# Editing an antibody Fv against a Lactobacillus regulator

A tyrosine in a surface loop sits at the centre of the site, with basic side chains on either side of it. It belongs to the target, a putative transcriptional regulator from Lactobacillus, and the binder is an antibody Fv. All structures here are predicted, and every verdict on binding is computed from them rather than measured.

Target sequence: MKNRIKELRLKNHLTLRRLGKELDMYDSRISQYETGKRQPNIETWQKLADYFNVSVPYLQGFININIPNNFKFNSKKDAIDCIEKIMKALDISKEDLEKSIKDEKQD

Starting Fv: VH: QVQLVQSGAEVKKPGASVKVSCKAFGYTFTDHYIHWVRQAPGQGLEWVGWIYPDDGETNYAQKFQGRVTMTRDTSISTAYMELSRLRSDDTAVYYCARLLIKLYAFDIWGQGTMVTVSS VL: DIQMTQSPSSVSASVGDRVTIACRASESISDDLNWYQQRPGKAPQLLIYAASNLHSGVPSRFSGSGSGTDFTLTINSLQPEDFATYYCQQNHDMPLTFGGGTKLEIK

Folding the sequences together gives this model.
Amino acid sequence: MKNRIKELRLKNHLTLRRLGKELDMYDSRISQYETGKRQPNIETWQKLADYFNVSVPYLQGFININIPNNFKFNSKKDAIDCIEKIMKALDISKEDLEKSIKDEKQD
Amino acid sequence: QVQLVQSGAEVKKPGASVKVSCKAFGYTFTDHYIHWVRQAPGQGLEWVGWIYPDDGETNYAQKFQGRVTMTRDTSISTAYMELSRLRSDDTAVYYCARLLIKLYAFDIWGQGTMVTVSS
Amino acid sequence: DIQMTQSPSSVSASVGDRVTIACRASESISDDLNWYQQRPGKAPQLLIYAASNLHSGVPSRFSGSGSGTDFTLTINSLQPEDFATYYCQQNHDMPLTFGGGTKLEIK
């Protein structure tokens, strides 16, 4: 599975050396992570995900939807606004959601 | 208090091996490369290689390839450099140094370990 | 391998003098050059990193300049504690290499 380290590095206009400075690693090690020649440990995956503000599974290339690790909801309104954005991103209508809720209640 | 503390001086005969230790204090040992640099008496500084303590990856100067082995024990925050098949021109002070990647520089050095190789 | 050539190999100077030490790389190393001070019988200590950045705790009378292949360390108003050997070092490419050193002696 191709990870998103190189994609996100380039999107943020970072050289390998610059990203290595953020992670306390030589650029050659970052390059090996990008190509999959070396696998990051769990701690390194988390550092990269936090740095790029993405989820670890998204960074690893296992999912195509980025849900940032630092999602916080200060109110019910904020949570509802987030749900609406997710629904738009996935092309989920209110009707689709209502059908799903109705089906679960029929148990 | 960030520091690197090295093992004591060694006197060896040609053909023997020496293993120098470098214990880290005051920082997370696995987060930073440890480099080894030597200095023959009255001479300049010569890079030997590095180890990344997290996974033990090493990189050696070609001159030492096949004679040097760098290892670490993360449970005691200690790096090691072993040099085999010693010869008289291996007589030097051997330093360990922390590379601080943010600077790309050696910000902390051990006190040095004198290795004397004589018959 | 990148060769580092330091000049002069030694310099004799008095307290209060201004001293300039040169370091030349055999190929461009951008600003990936460090300067170290080594007092007799002691380990080296970092003075300057990335050609011109003063390390924490280093007196402001020390300064570094240059990029590419030609670099200088300048010591303004020499103090008694500045009589030592100075080394440049490149961290641009492996293997890491040092200049031959410049011994600064009391006149």

HC and LC mark the binder's heavy and light chains, and numbering runs sequentially along each chain instead of following an antibody scheme. In the starting model, HC Y33, H35, W50, L99, I101 and Y104 join LC M94 around target Y26. HC D55 and E57 pair with target R29 and R38, while LC D32 pairs with target R17. Each trial is built on and compared with the reference, meaning the best design so far.

## Trial 1: HC W50→L / HC D55→I / HC L99→H

With HC W50→L / HC D55→I / HC L99→H engineered into the Fv, the target is predicted to find it a far looser partner. In the reference, HC W50 and L99 rest against target Y26, and HC D55 forms salt bridges with target R29 and R38. The variant cannot be placed reliably on the target. It gives up an aromatic surface and a charge and puts a polar ring beside the tyrosine, any of which could be responsible.

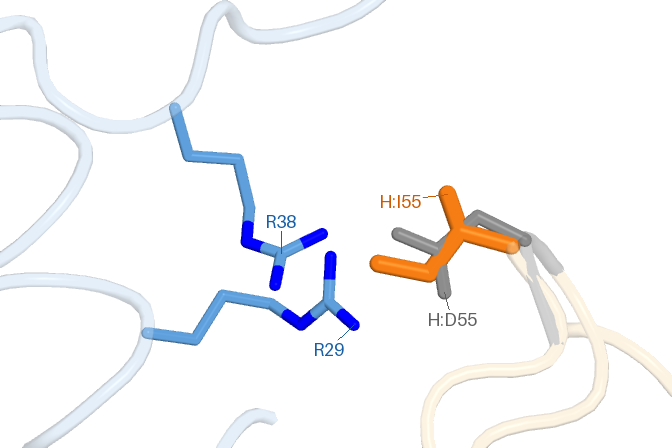
HC D55→I near target R29 and R38, with the variant laid onto the earlier pose, the old side chain gray, the new one orange and target residues blue. Only one of the repeated predictions is pictured each time, with dashes for its possible hydrogen bonds; only those that persist from model to model count as bonds in the text.

## Trial 2: HC I101→V

HC I101→V, placed in the reference, shifts predicted binding favorably and is carried forward. The CDR-H3 isoleucine lies across target K21, D24, M25 and Y26. Valine, one carbon smaller, keeps the packing against target D24 and M25 and adds a hydrogen bond from its backbone to D24. The shorter side chain may let the two loops settle closer together.

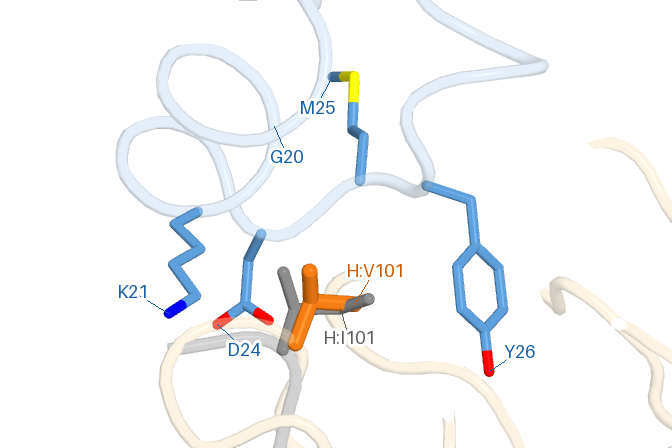
HC I101→V beside target G20, K21, D24, M25 and Y26.

## Trial 3: LC D32→N

The computed effect of LC D32→N on binding is detrimental, so the aspartate stays. In CDR-L1, its salt bridge to target R17 becomes a hydrogen bond from a neutral amide. The two side chains are similar in shape, which points to charge as the useful property. New packing between HC K102 and target K21 does not make up the difference.

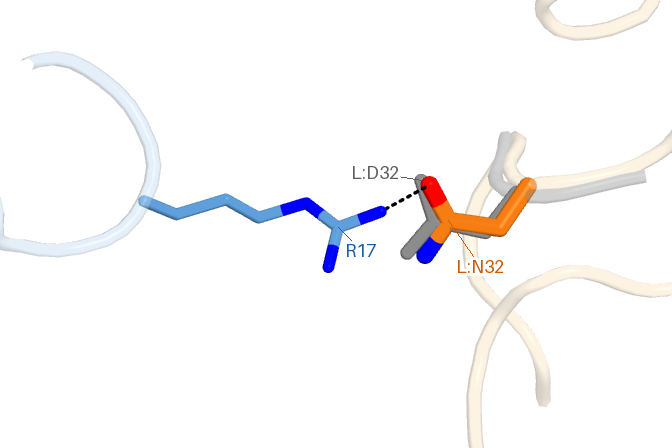
LC D32→N beside target R17.

## Trial 4: HC L99→V

With HC L99→V on the binder, predicted affinity rises, and this variant becomes the reference. Leucine at this CDR-H3 position presses against target Y26, whereas valine only grazes it. Meanwhile HC V101 comes into contact with that tyrosine. Trimming one side chain plausibly lets the ring sit better against another.

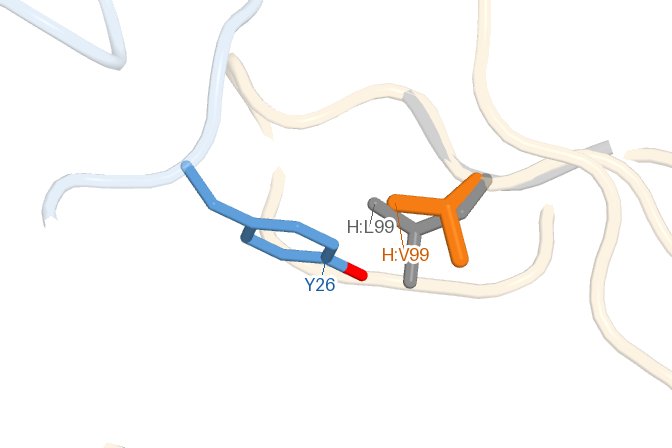
HC L99→V beside target Y26.

## Trial 5: HC V101→R

If HC V101→R is built in, the target is expected to hold the Fv far more loosely, so valine remains. It fits against target D24, M25 and Y26 while its backbone bonds to D24. The arginine variant yields no dependable bound structure. Although the nearby aspartate might seem to invite a positive charge, a long, charged side chain probably fits this close contact poorly.

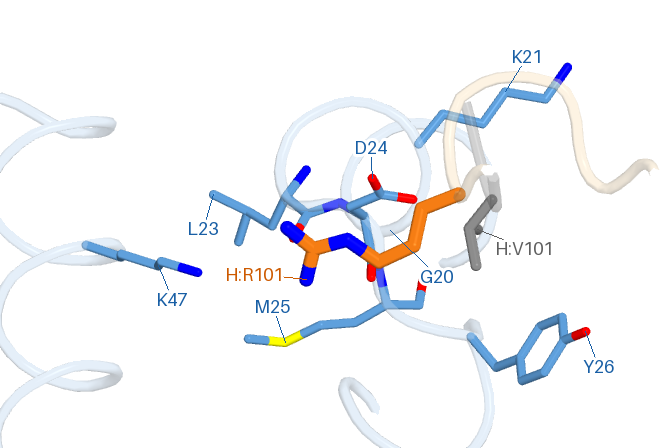
HC V101→R laid onto the earlier pose, among target residues including K21, D24, M25 and Y26.

## Trial 6: HC F106→L / LC D93→E / LC M94→W

Adding HC F106→L / LC D93→E / LC M94→W moves modelled binding in a favorable direction, and all three edits join the reference. HC 106 and LC 93 make no lasting contact with the target before or after. LC 94, in CDR-L3, lies against target Y26 as either methionine or tryptophan. The broad indole may cover the tyrosine better, but this trial cannot separate that from indirect effects of the other edits.

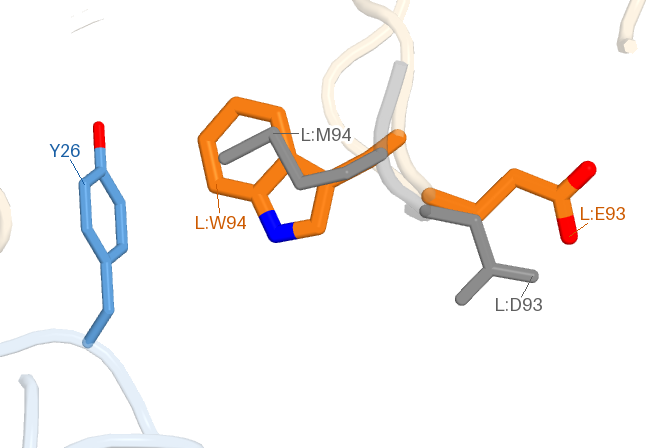
LC M94→W and LC D93→E with target Y26.

## Trial 7: HC Y33→F / HC W50→Y / HC V101→K

The predicted effect of HC Y33→F / HC W50→Y / HC V101→K is severely detrimental, and the reference stands. All three original residues touch target Y26, and HC Y33 also hydrogen-bonds to its backbone. The variant's placement is too uncertain for its contacts to be read. Lysine at HC 101 recalls the arginine of trial 5, though the missing hydroxyl and the smaller ring may also contribute.

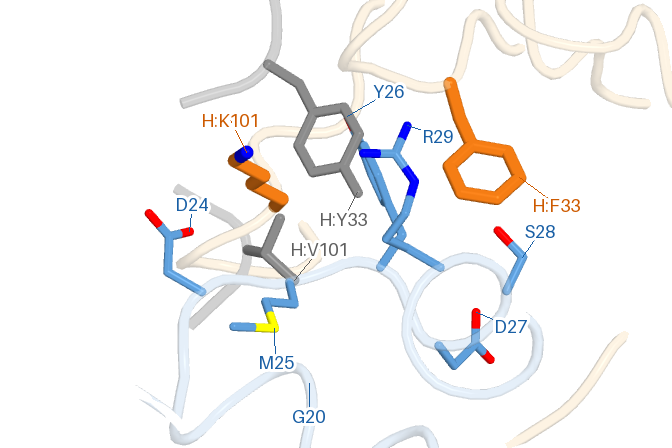
HC V101→K and HC Y33→F with target G20 and the stretch from D24 to R29.

## Trial 8: HC Y33→W

With HC Y33→W, computed affinity falls far below that of the reference, and the edit is dropped. Tryptophan in CDR-H1 still meets target M25 and Y26 and now reaches R29, but the hydrogen bond to the Y26 backbone is gone. Other contacts of the reference go too: HC W50 leaves target Y26, HC D31 loses a salt bridge to target K47, and LC N91 loses a hydrogen bond to target R17. HC V99 moves against target Y26, yet overall the larger ring appears to unsettle the interface.

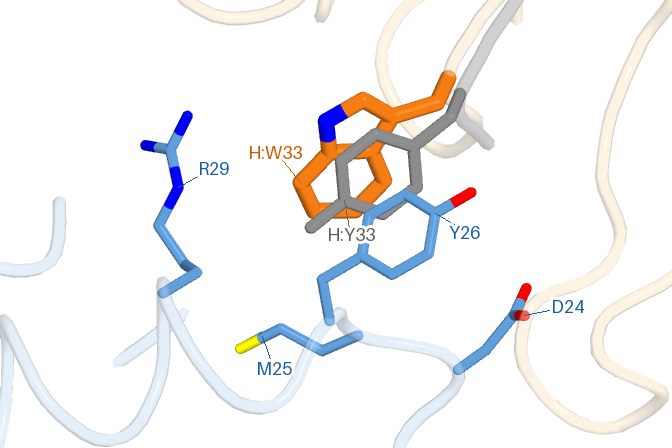
HC Y33→W beside target D24, M25, Y26 and R29.

## Trial 9: LC N91→D

Engineering in LC N91→D makes the Fv a looser predicted partner, so asparagine is retained. This CDR-L3 residue hydrogen-bonds to target R17 through both backbone and side chain. Aspartate instead makes a backbone hydrogen bond and a salt bridge with target R29, and HC V99 gains packing against target Y26. The switch of arginines suggests that the Fv has shifted, gaining a charge pair at the expense of its overall fit.

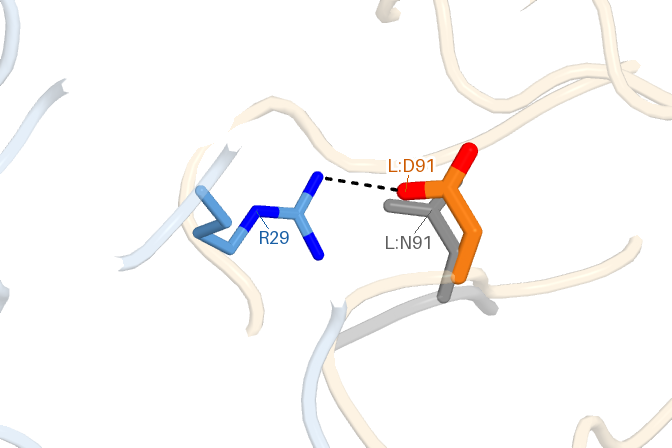
LC N91→D beside target R29, with the old binder laid onto the new pose.

## Trial 10: LC D32→E

LC D32→E, placed in the reference, leaves predicted binding about where it was and is not carried forward. Glutamate preserves the salt bridge to target R17 and adds some packing against it. Taken with trial 3, this suggests that negative charge matters more here than side-chain length.

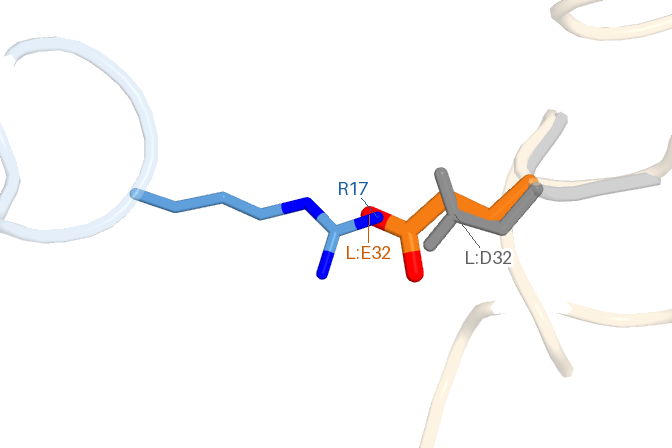
LC D32→E beside target R17.

## Trial 11: LC W94→F

The modelled effect of LC W94→F on binding is strongly detrimental, and tryptophan stays. Where tryptophan rests on target Y26, phenylalanine touches target D24, M25 and Y26 and makes a backbone-to-backbone hydrogen bond with D24. In the reference, target D24 and M25 face the heavy chain, so these additions probably reflect a different, poorer orientation. An aromatic ring alone does not seem to be enough.

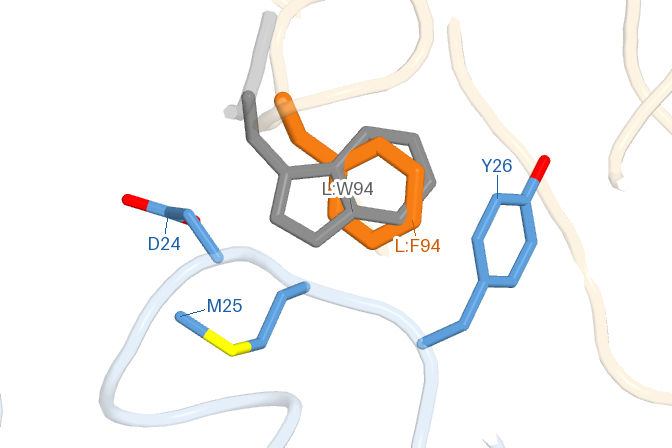
LC W94→F beside target D24, M25 and Y26, with the old binder laid onto the new pose.

## Trial 12: HC L100→V

With HC L100→V on the binder, expected affinity decreases, and the reference is kept. Both side chains only brush target D24, so the local contacts do not explain the result. The salt bridge between HC D31 and target K47 disappears, which hints at an indirect effect through the shape of CDR-H3.

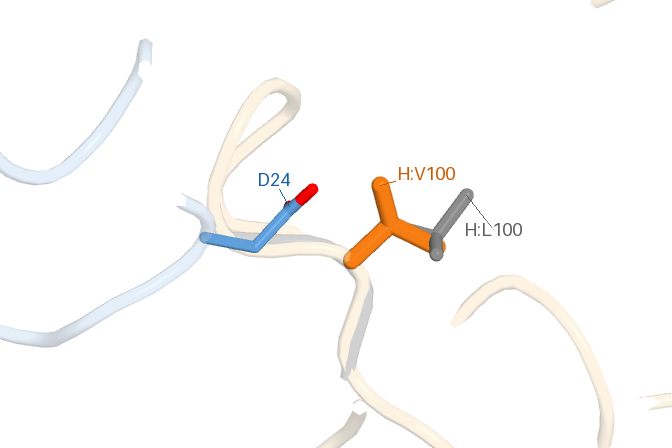
HC L100→V near target D24.

## Trial 13: HC W50→I / HC Y52→D / HC L100→Y

If HC W50→I / HC Y52→D / HC L100→Y is introduced, the target is predicted to find a much looser partner, and none of the edits is kept. In the reference's CDR-H2, HC W50 lies against target Y26 and HC Y52 against target R29, while HC L100 is marginal to the interface. No trustworthy arrangement emerges for the variant. Losing both aromatic faces may outweigh any attraction between the new aspartate and target R29, but added bulk at HC 100 could also matter.

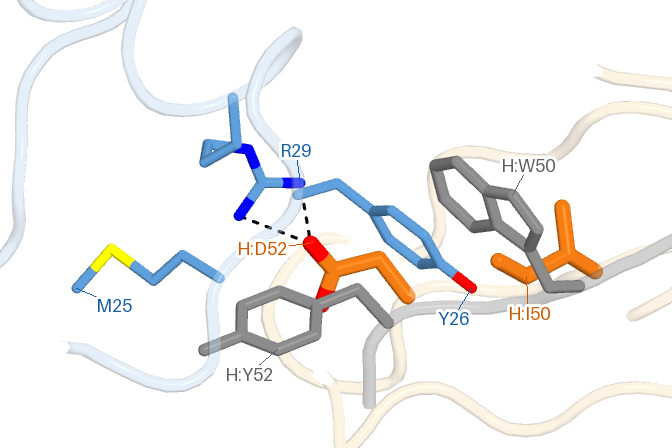
HC Y52→D and HC W50→I with target M25, Y26 and R29.

## Trial 14: HC Y33→F

HC Y33→F on its own shifts computed binding unfavorably, so tyrosine remains. Phenylalanine still touches target Y26, but it has no hydroxyl to bond to that residue's backbone, and the packing against target M25 is lost. HC D31 also trades its salt bridge with target K47 for a position near the like-charged target E43. Together with trial 8, this suggests that the hydroxyl helps hold CDR-H1 in register.

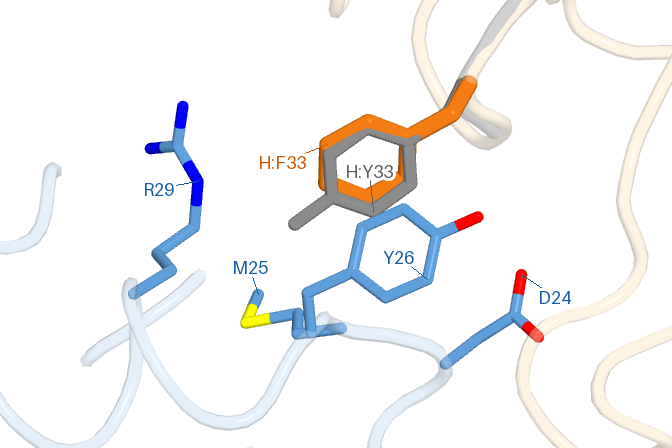
HC Y33→F beside target D24, M25, Y26 and R29.

## Trial 15: HC V99→L / HC V101→I / LC W94→M

The effect of HC V99→L / HC V101→I / LC W94→M on predicted binding is highly detrimental, and the reference holds. All three restored starting residues contact target Y26, as does the ring of HC H35, and HC I101 again reaches target K21. However, the backbones of HC 101 and HC K102 lose their hydrogen bonds to target D24. Extra packing seems a poor exchange for those bonds. HC L106 and LC E93 are still present, so they cannot sustain the improvement by themselves.

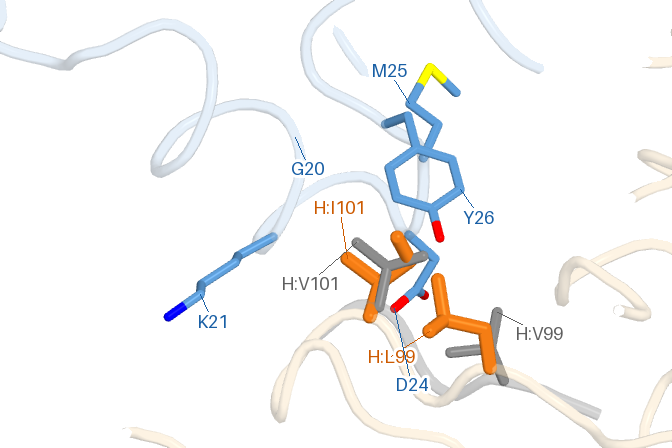
HC V101→I and HC V99→L with target G20, K21, D24, M25 and Y26.

## Trial 16: HC E57→W / HC Y104→S / LC N91→Y

With HC E57→W / HC Y104→S / LC N91→Y, modelled affinity drops steeply, and the edits are discarded. In the reference, HC E57 forms salt bridges with target R29 and R38, HC Y104 lies against target R17, K21 and Y26, and LC N91 bonds to target R17. The variant has no credible docked position. Disturbing both flanks at once is a likely cause, though no single edit can be blamed.

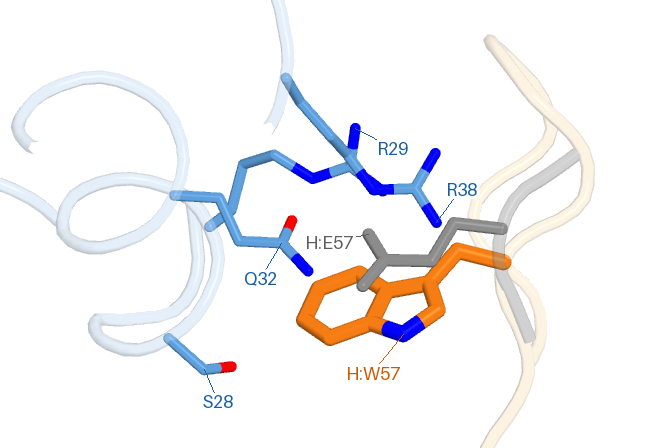
HC E57→W beside target S28, R29, Q32 and R38.

## The resulting design

The best design is the one from trial 6, predicted to bind far better than the start. It carries HC L99→V / HC I101→V / HC F106→L / LC D93→E / LC M94→W.

Final Fv: VH: QVQLVQSGAEVKKPGASVKVSCKAFGYTFTDHYIHWVRQAPGQGLEWVGWIYPDDGETNYAQKFQGRVTMTRDTSISTAYMELSRLRSDDTAVYYCARVLVKLYALDIWGQGTMVTVSS VL: DIQMTQSPSSVSASVGDRVTIACRASESISDDLNWYQQRPGKAPQLLIYAASNLHSGVPSRFSGSGSGTDFTLTINSLQPEDFATYYCQQNHEWPLTFGGGTKLEIK

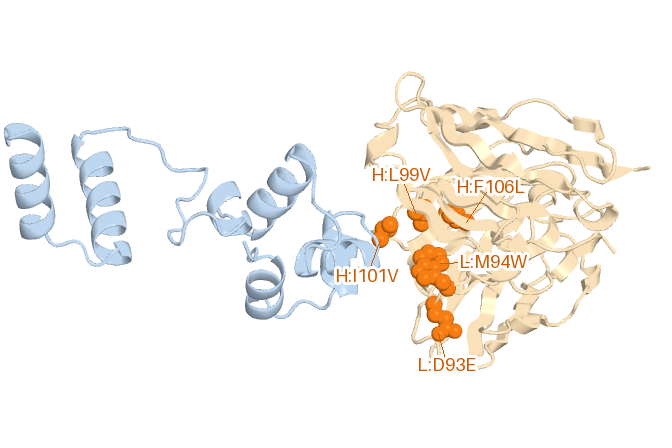
The whole final complex, with the target pale blue, the binder pale orange and the side chains that differ from the start as orange spheres.

## What this target wants from a binder

The predictions favor an aromatic enclosure for target Y26, formed by HC Y33, HC W50, HC Y104 and LC W94, with a hydrogen bond from HC H35. Single edits support tyrosine over phenylalanine or tryptophan at HC 33, and tryptophan over phenylalanine at LC 94. The case for HC W50 and Y104 rests on their contacts and on combined edits.

In CDR-H3, the models prefer compact valines at HC 99 and 101, with the loop's backbone bonded to target D24. Smaller is not better everywhere, since HC 100 does better with leucine than with valine.

On the flanks, they favor acidic and polar partners for the target's basic residues. Target R17 takes aspartate or glutamate at LC 32, along with asparagine at LC 91. HC D55 and E57 meet target R29 and R38, and HC D31 meets target K47, though none of these three acids is tested alone.

The predictions argue against long, positive side chains at HC 101, a neutral amide at LC 32, aspartate at LC 91, and stripping several aromatic or charged contacts at once. They also warn against judging an edit by its new contacts alone, because these can come with the loss of hydrogen bonds and salt bridges elsewhere.